# Mutating a nanobody against a HicB-like antitoxin

The target is a bacterial protein containing a HicB-like antitoxin domain. Its site combines strands, a short loop and a helical surface that mixes hydrophobic and acidic side chains.

Target sequence: MKFSMGQRQETIYSYTVLFEPAEEGGYVVHVPSLPGCVTQGETFEEARAMAEDVIQLYIETLKDSGDDVPVERENIIVSRVATKIFA

Starting nanobody: QVQLQESGGGLVQPGGSLRLSCAASGSTIEDYAVGWYRQDPGKGRELVALIAYFGYIEYAGSVKGRFTISRDNAKNTVYLEMSSLKPEDTAVYYCNAFPARRDSSAGLFWGQGTQVTVSS

In silico complex, binder last:
């Protein structure tokens, strides 16, 4: 049986994050399982840190509103698909 | 701290138009990613449109071509211009802003929303 110690309870949320390079430099960050959860960073390291912060904020906002927190579907596959177009 | 105020909702006929406003205070809206969301009773919130840093814009497939999101930095406001409205667009619309910088304060939260009703 698992017990909470009563001081602080932590739940680990894990989401796939996409980093899209911006023309101005840096990255736009997308979180596919959290609609509208978007941020940015001037470097990859900053963008990754911002992703963590914004995901936390997104989840906290949903909980404060009493909304369900989206769970990332298992077995997400990220892939590239090529297609041929008439020339 | 950034605070958001939604406005502009109302009752409109199918095919009509509305302009929603998300006015920000307490900080510069340009430093945030701002999204419009809508919610039917008993369902989760659906992203409708997003405008982010670098001018990145994204629309839900169901509204692309009909809705336009924009940002007026001088008025510190994000707009959602809705046209060709359909009964399916009936919902409470919320704006939300996510910080683009690490040291931004705790977030903006879902406000009261503004009701959009499209009815014949």
């Amino acid at each position: 049986m698992k017990f909470s110690m009563g001081q602080r309870q932590e739940t680990i949320y894990s989401y796939t994050v996409l980093f899209e390079p911006a023309e101005e430099g840096g990255y736009v960050v997308h979180v596919p399982s959290l609609p509208g959860c978007v941020t940015q960073g001037e470097t990859f390291e900053e963008a990754r840190a911002m992703a963590e912060d914004v995901i936390q904020l997104y989840i906290e906002t949903l909980k404060d509103s009493g909304d369900d927190v989206p769970v990332e579907r298992e077995n997400i596959i990220v892939s590239r698909v090529a297609t041929k177009i008439f020339a | 701290q950034v605070q958001l105020q939604e406005s502009g909702g109302g009752l409109v006929q199918p095919g009509g138009s509305l302009r929603l406003s998300c006015a920000a205070s307490g900080s510069t809206i340009e430093d945030y990613a701002v999204g419009w969301y809508r919610q039917d009773p008993g369902k989760g919130r659906e992203l409708v449109a997003l405008i982010a840093y670098f001018g990145y814009i994204e629309y839900a497939g169901s509204v692309k071509g009909r809705f336009t999101i924009s940002r007026d930095n001088a008025k510190n406001t994000v707009y959602l211009e809705m046209s060709s409205l359909k009964p399916e667009d009936t919902a409470v619309y919320y704006c939300n802003a996510f910080p683009a910088r690490r040291d931004s304060s705790a977030g903006l939260f879902w406000g009261q929303g503004t009701q959009v009703t499209v009815s014949s």

Residues are numbered sequentially along each chain, not by an antibody scheme, and mutations always belong to the binder. All structures and outcomes here are computed predictions, untested by experiment.

## 1. Tyr56Asn

Binder Tyr56, in CDR2, rests against target His30. Can a small amide replace the ring? The mutation is predicted to be harmful. No reliable pose emerges, though losing the ring's packing without compensation is a plausible cause.

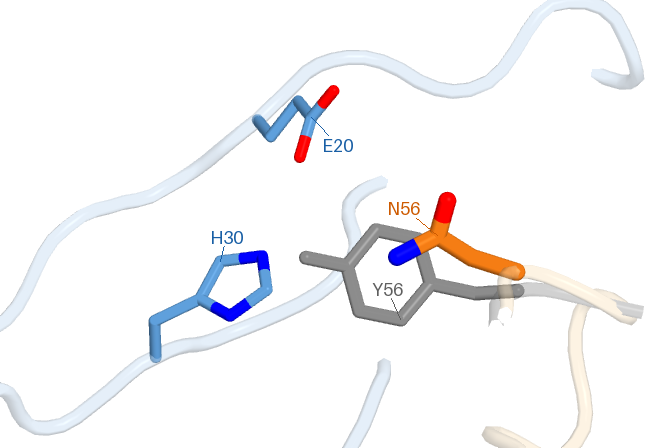
Tyr56Asn overlaid on the parent pose near target Glu20 and His30, with the old side chain gray, the new one orange and target residues blue. Here and below, any dashes link polar atoms that lie close in one sampled model; the text goes by what most predictions agree on, which may be fewer bonds.

## 2. Asn96Ile + Phe98Trp + Gly107Ile

In the binder's CDR3, Asn96 has no steady partner, Phe98 meets target Val54 and Tyr58, and Gly107 grazes target Leu57. What does more hydrophobic bulk do? It is predicted to destabilize the complex. The binder cannot be placed confidently, and no single mutation can be blamed.

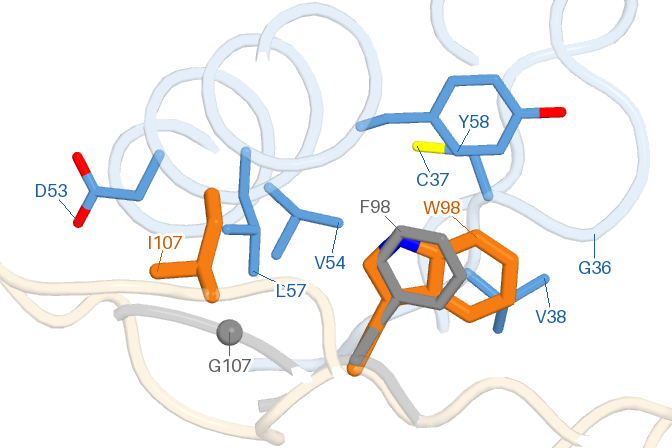
Phe98Trp and Gly107Ile overlaid on the parent pose, near target Val54, Leu57 and Tyr58.

## 3. Gly107Trp

What if only Gly107, with its light touch on target Leu57, grows? The change is predicted to be harmless. Tryptophan lies against target Val54 and Leu57, so there seems to be room, but without a gain the parent sequence stays.

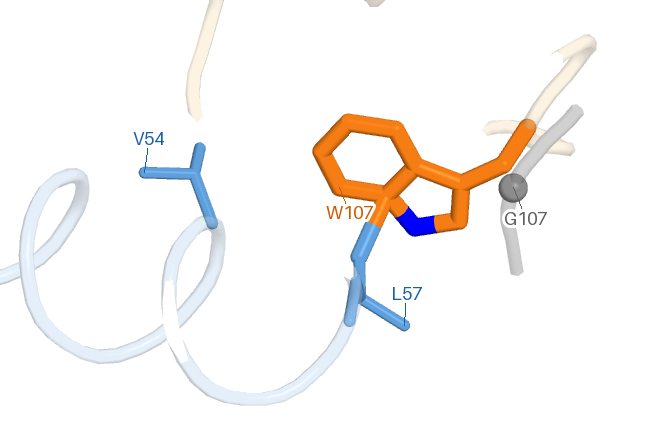
Gly107Trp beside target Val54 and Leu57.

## 4. Phe54His

Binder Phe54, in CDR2, contacts target Ala22, Glu24 and Val28. How does a polar ring fare? The predicted effect is neutral. In a shifted pose, histidine hydrogen-bonds to target Glu24, while binder Tyr53 and Tyr56 bond to target Gln40 and Glu20, perhaps offsetting lost packing.

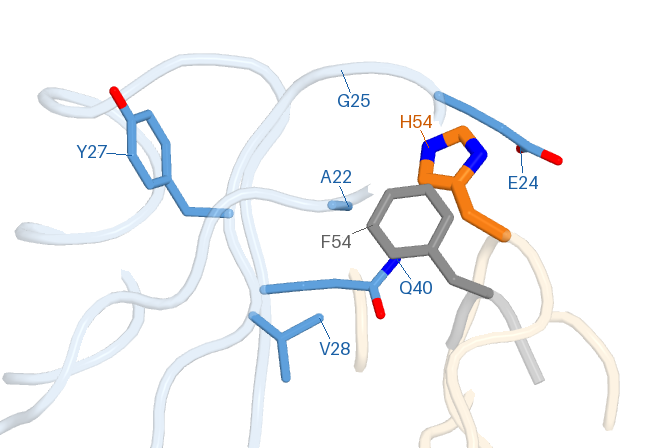
Phe54His among target Ala22, Glu24 and Val28.

## 5. Tyr53Leu

Next door, binder Tyr53 leans on target Gln40. Does its ring matter? Leucine is predicted to leave binding about the same. The pose moves, and its backbone hydrogen-bonds to target Gln40, an interaction that needs no ring.

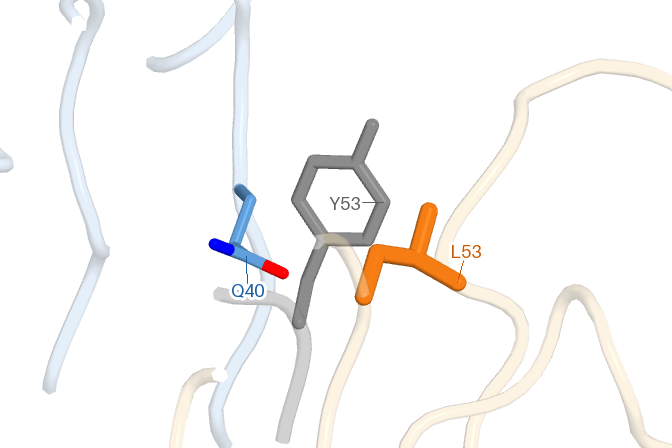
Tyr53Leu beside target Gln40.

## 6. Phe54Asp + Tyr56Arg + Phe98Leu

These three rings cover the target's Val28 patch, His30, and Val54 with Tyr58, respectively. What happens when all go? Neither gain nor loss is predicted. Aspartate finds no steady partner, but arginine forms a salt bridge with target Glu20, and leucine meets target Cys37, Val54 and Tyr58. The new contacts may balance those lost.

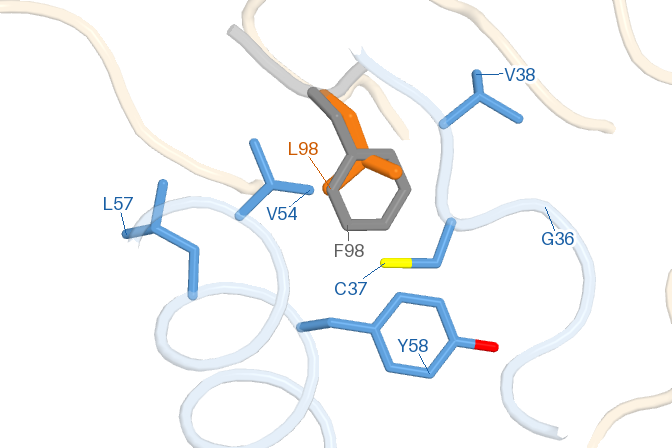
Phe98Leu near target Cys37, Val54 and Tyr58.

## 7. Ala52Trp

Binder Ala52, in CDR2, just reaches target Val38. Would a large ring suit this spot? Tryptophan is predicted to diminish binding. No dependable pose remains, possibly because the ring crowds the target's strand.

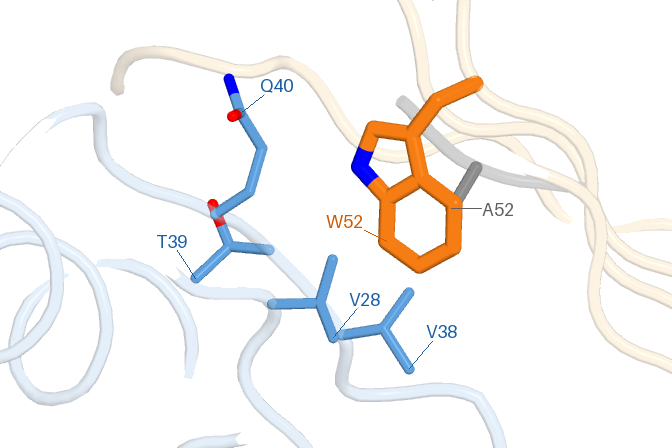
Ala52Trp near target Val28, Val38, Thr39 and Gln40.

## 8. Leu50Gln + Phe54Ile + Arg102Met

Binder Leu50 sits on target Val38, Phe54 covers the target's Val28 patch, and Arg102 pairs with target Asp53. Can they change together? The result is a predicted loss, with the pose uncertain. Removing a salt bridge and making a hydrophobic contact polar could both contribute.

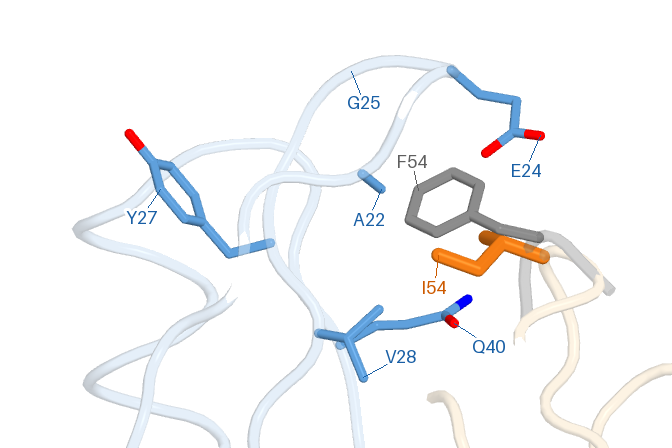
Phe54Ile near target Ala22, Glu24 and Val28.

## 9. Ala33Thr

Binder Ala33, in CDR1, packs against target Val38. What does a slightly larger, branched residue do? Threonine is predicted to stabilize the complex and enters the parent sequence. It only brushes target Gly36 and Val38, but the pose shifts: binder Phe54 gains target Val38 and Thr39, and binder Phe98 reaches target Thr61. The benefit probably comes from this reseating.

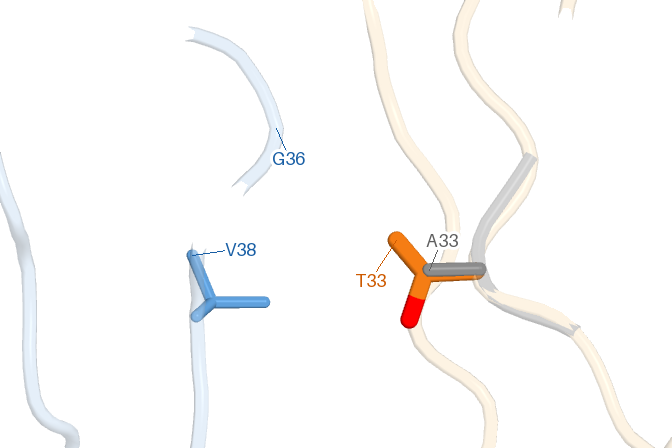
Ala33Thr near target Gly36 and Val38, with the old binder overlaid on the new pose.

## 10. Tyr56Thr + Pro99Ala + Leu108His

Binder Tyr56 now covers target Val28 and His30, while Pro99 and Leu108, in CDR3, skim the surface around target Thr61. What follows from replacing all three? The mutant is predicted to be harmless, but is not kept. Threonine makes little contact, while histidine meets target Tyr58 and Leu62, and binder Glu58 takes over target His30, perhaps compensating.

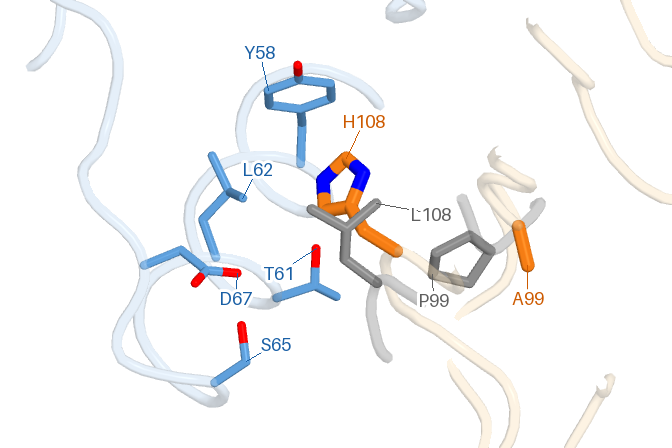
Leu108His and Pro99Ala near target Tyr58, Thr61 and Leu62.

## 11. Thr33Tyr + Glu58Leu + Phe98Gln

Binder Thr33 and Glu58 both graze target Val38, and Phe98 presses on target Leu57, Tyr58 and Thr61. How do these three swaps fare? The predicted effect is strongly negative. There is no trustworthy pose, but crowding by tyrosine or a polar amide on the hydrophobic helix face could be responsible.

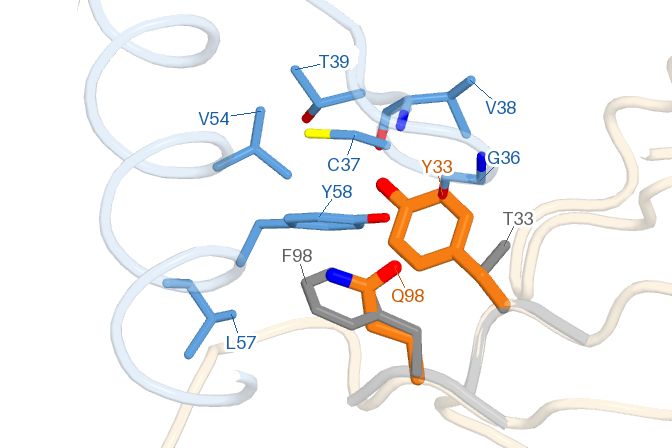
Phe98Gln and Thr33Tyr overlaid on the parent pose, near target Val38, Leu57 and Tyr58.

## 12. Thr33Asn + Tyr53Asn + Ala100Ile

Binder Thr33 brushes target Gly36 and Val38, Tyr53 hydrogen-bonds to target Thr39, and Ala100 grazes target Leu57. What do two amides and an isoleucine bring? Predicted binding hardly changes. Binder Asn53 loses contact, but Asn33 bonds to the backbone of target Gly36 and Val38, which may be an even trade.

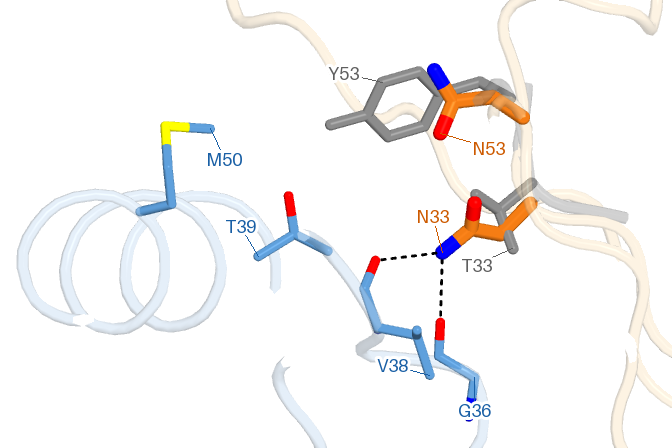
Thr33Asn and Tyr53Asn near target Gly36, Val38 and Thr39.

## 13. Ala100Gln + Ser105Asp + Leu108Met

In CDR3, Ala100 grazes target Leu57, Ser105 has no steady partner, and Leu108 skims target Thr61, Leu62, Ser65 and Asp67. Do such loose positions matter? Together the mutations are predicted to boost binding, and all join the parent sequence. Methionine settles against target Tyr58, Thr61 and Leu62, and its backbone bonds to target Ser65. Its flexible chain may fit the helix better, although this mutant cannot separate the three effects.

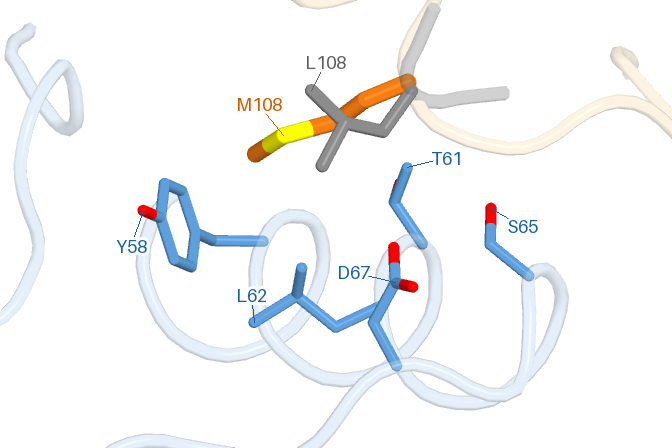
Leu108Met beside target Tyr58, Thr61, Leu62 and Ser65.

## 14. Phe54Leu

Binder Phe54 now spans target Val28, Val38, Thr39 and Gln40. Will another hydrophobic residue do? The answer is a large predicted loss. Leucine keeps only target Gln40, the pose shifts, and binder Tyr53 and Arg102 lose hydrogen bonds. The ring, replaceable in the starting pose, appears to have become an anchor.

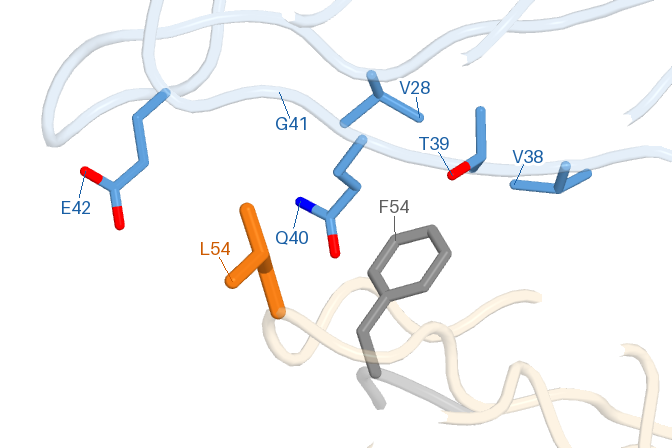
Phe54Leu near target Val28, Val38, Thr39 and Gln40.

## 15. Tyr53Phe + Phe54Trp + Phe98Gly

Binder Tyr53 bonds to target Thr39, Phe54 covers the target's strands, and Phe98 meets target Val54, Leu57 and Tyr58. What if all three aromatics change? This is predicted to be very harmful. Tryptophan retains most strand contacts, but binder positions 53 and 98 disengage and Arg102 loosens. The missing hydroxyl and the missing ring against the helix are both plausible causes.

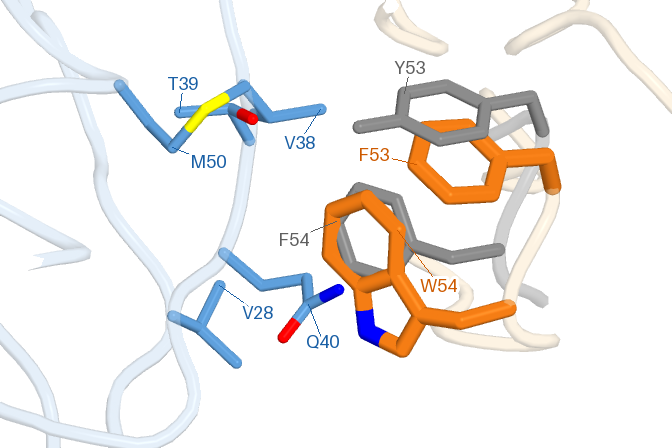
Phe54Trp and Tyr53Phe near target Val28, Val38, Thr39 and Gln40.

## 16. Pro99Arg

Binder Pro99 now rests on target Thr61. How does a long, charged residue fare in its place? It gives a predicted gain and is carried forward. Arginine merely brushes target Leu57, while binder Leu50 gains target Gly36, Gln100 gains target Val54, and Met108 loses target Leu62. Its own contacts do not explain the result; removing proline may let CDR3 settle differently.

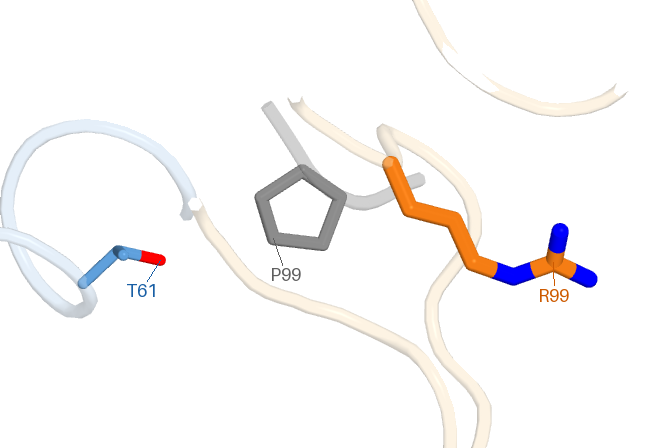
Pro99Arg beside target Thr61.

## 17. Phe54Thr + Tyr56Lys + Gly107Ser

Binder Phe54 and Tyr56 cover the strands around target Val28, and Gly107 grazes target Thr61. Can polar residues serve instead? They are predicted to destabilize the complex severely. No confident placement is found, perhaps because both rings leave the strands at once.

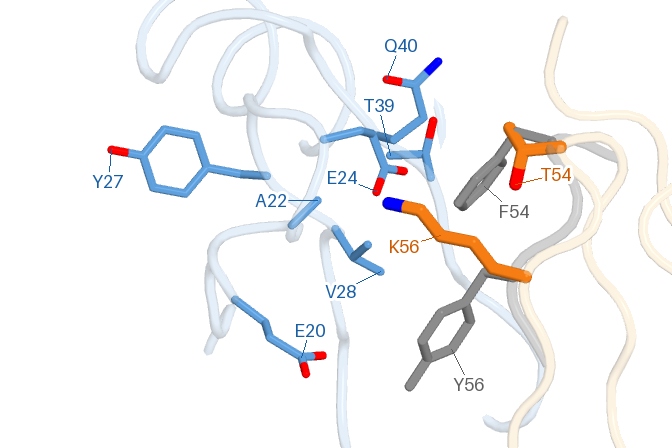
Tyr56Lys and Phe54Thr overlaid on the parent pose, near target Glu20, Val28 and Gln40.

## 18. Thr33Leu + Gln100Ala + Met108Ile

Binder Thr33 brushes target Gly36 and Val38, Gln100 meets target Val54, and Met108 lies on target Tyr58 and Thr61. What about plain hydrocarbon side chains? The mutant is predicted to diminish binding sharply. With the pose unresolved the cause is uncertain, though shape may matter more here than hydrophobicity.

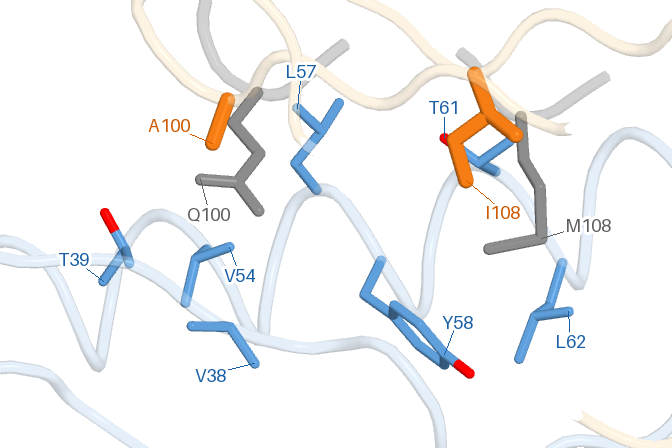
Gln100Ala and Met108Ile near target Val54, Tyr58 and Thr61.

## What this target wants

The best design carries Ala33Thr + Pro99Arg + Ala100Gln + Ser105Asp + Leu108Met. It shows a large predicted gain over the start, with a confidently modelled interface.

Final sequence: QVQLQESGGGLVQPGGSLRLSCAASGSTIEDYTVGWYRQDPGKGRELVALIAYFGYIEYAGSVKGRFTISRDNAKNTVYLEMSSLKPEDTAVYYCNAFRQRRDSDAGMFWGQGTQVTVSS

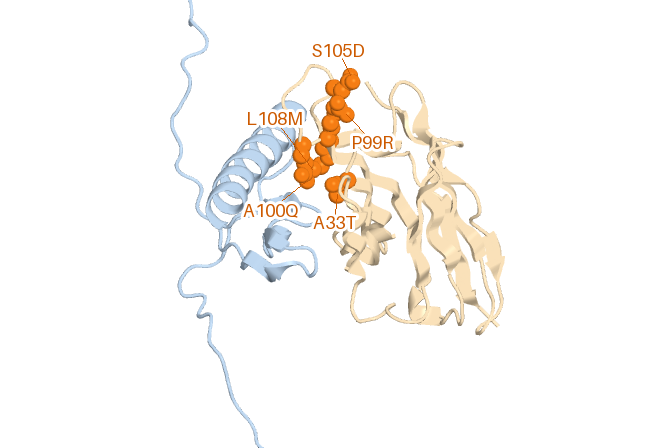
The final complex, with the target pale blue, the binder pale orange and the mutated side chains as orange spheres.

On the target's strands and loop, the predictions favor a binder with phenylalanine at 54, flanked by packing from Leu50 and Tyr56 and hydrogen bonds from Tyr53 and framework Tyr37. A small polar residue suits binder position 33.

On the helical surface, they favor hydrophobic side chains at binder positions 98 and 108, with Gln100 packing nearby and arginine in place of proline at 99. Binder Arg102 supplies the positive charge for target Asp53 and Glu60.

The predictions argue against tryptophan at binder position 52, asparagine alone at 56, and leucine at 54 once the ring spans the strands. Bulky residues at 33, and glycine or glutamine at 98, also look risky, though they appear only alongside other mutations.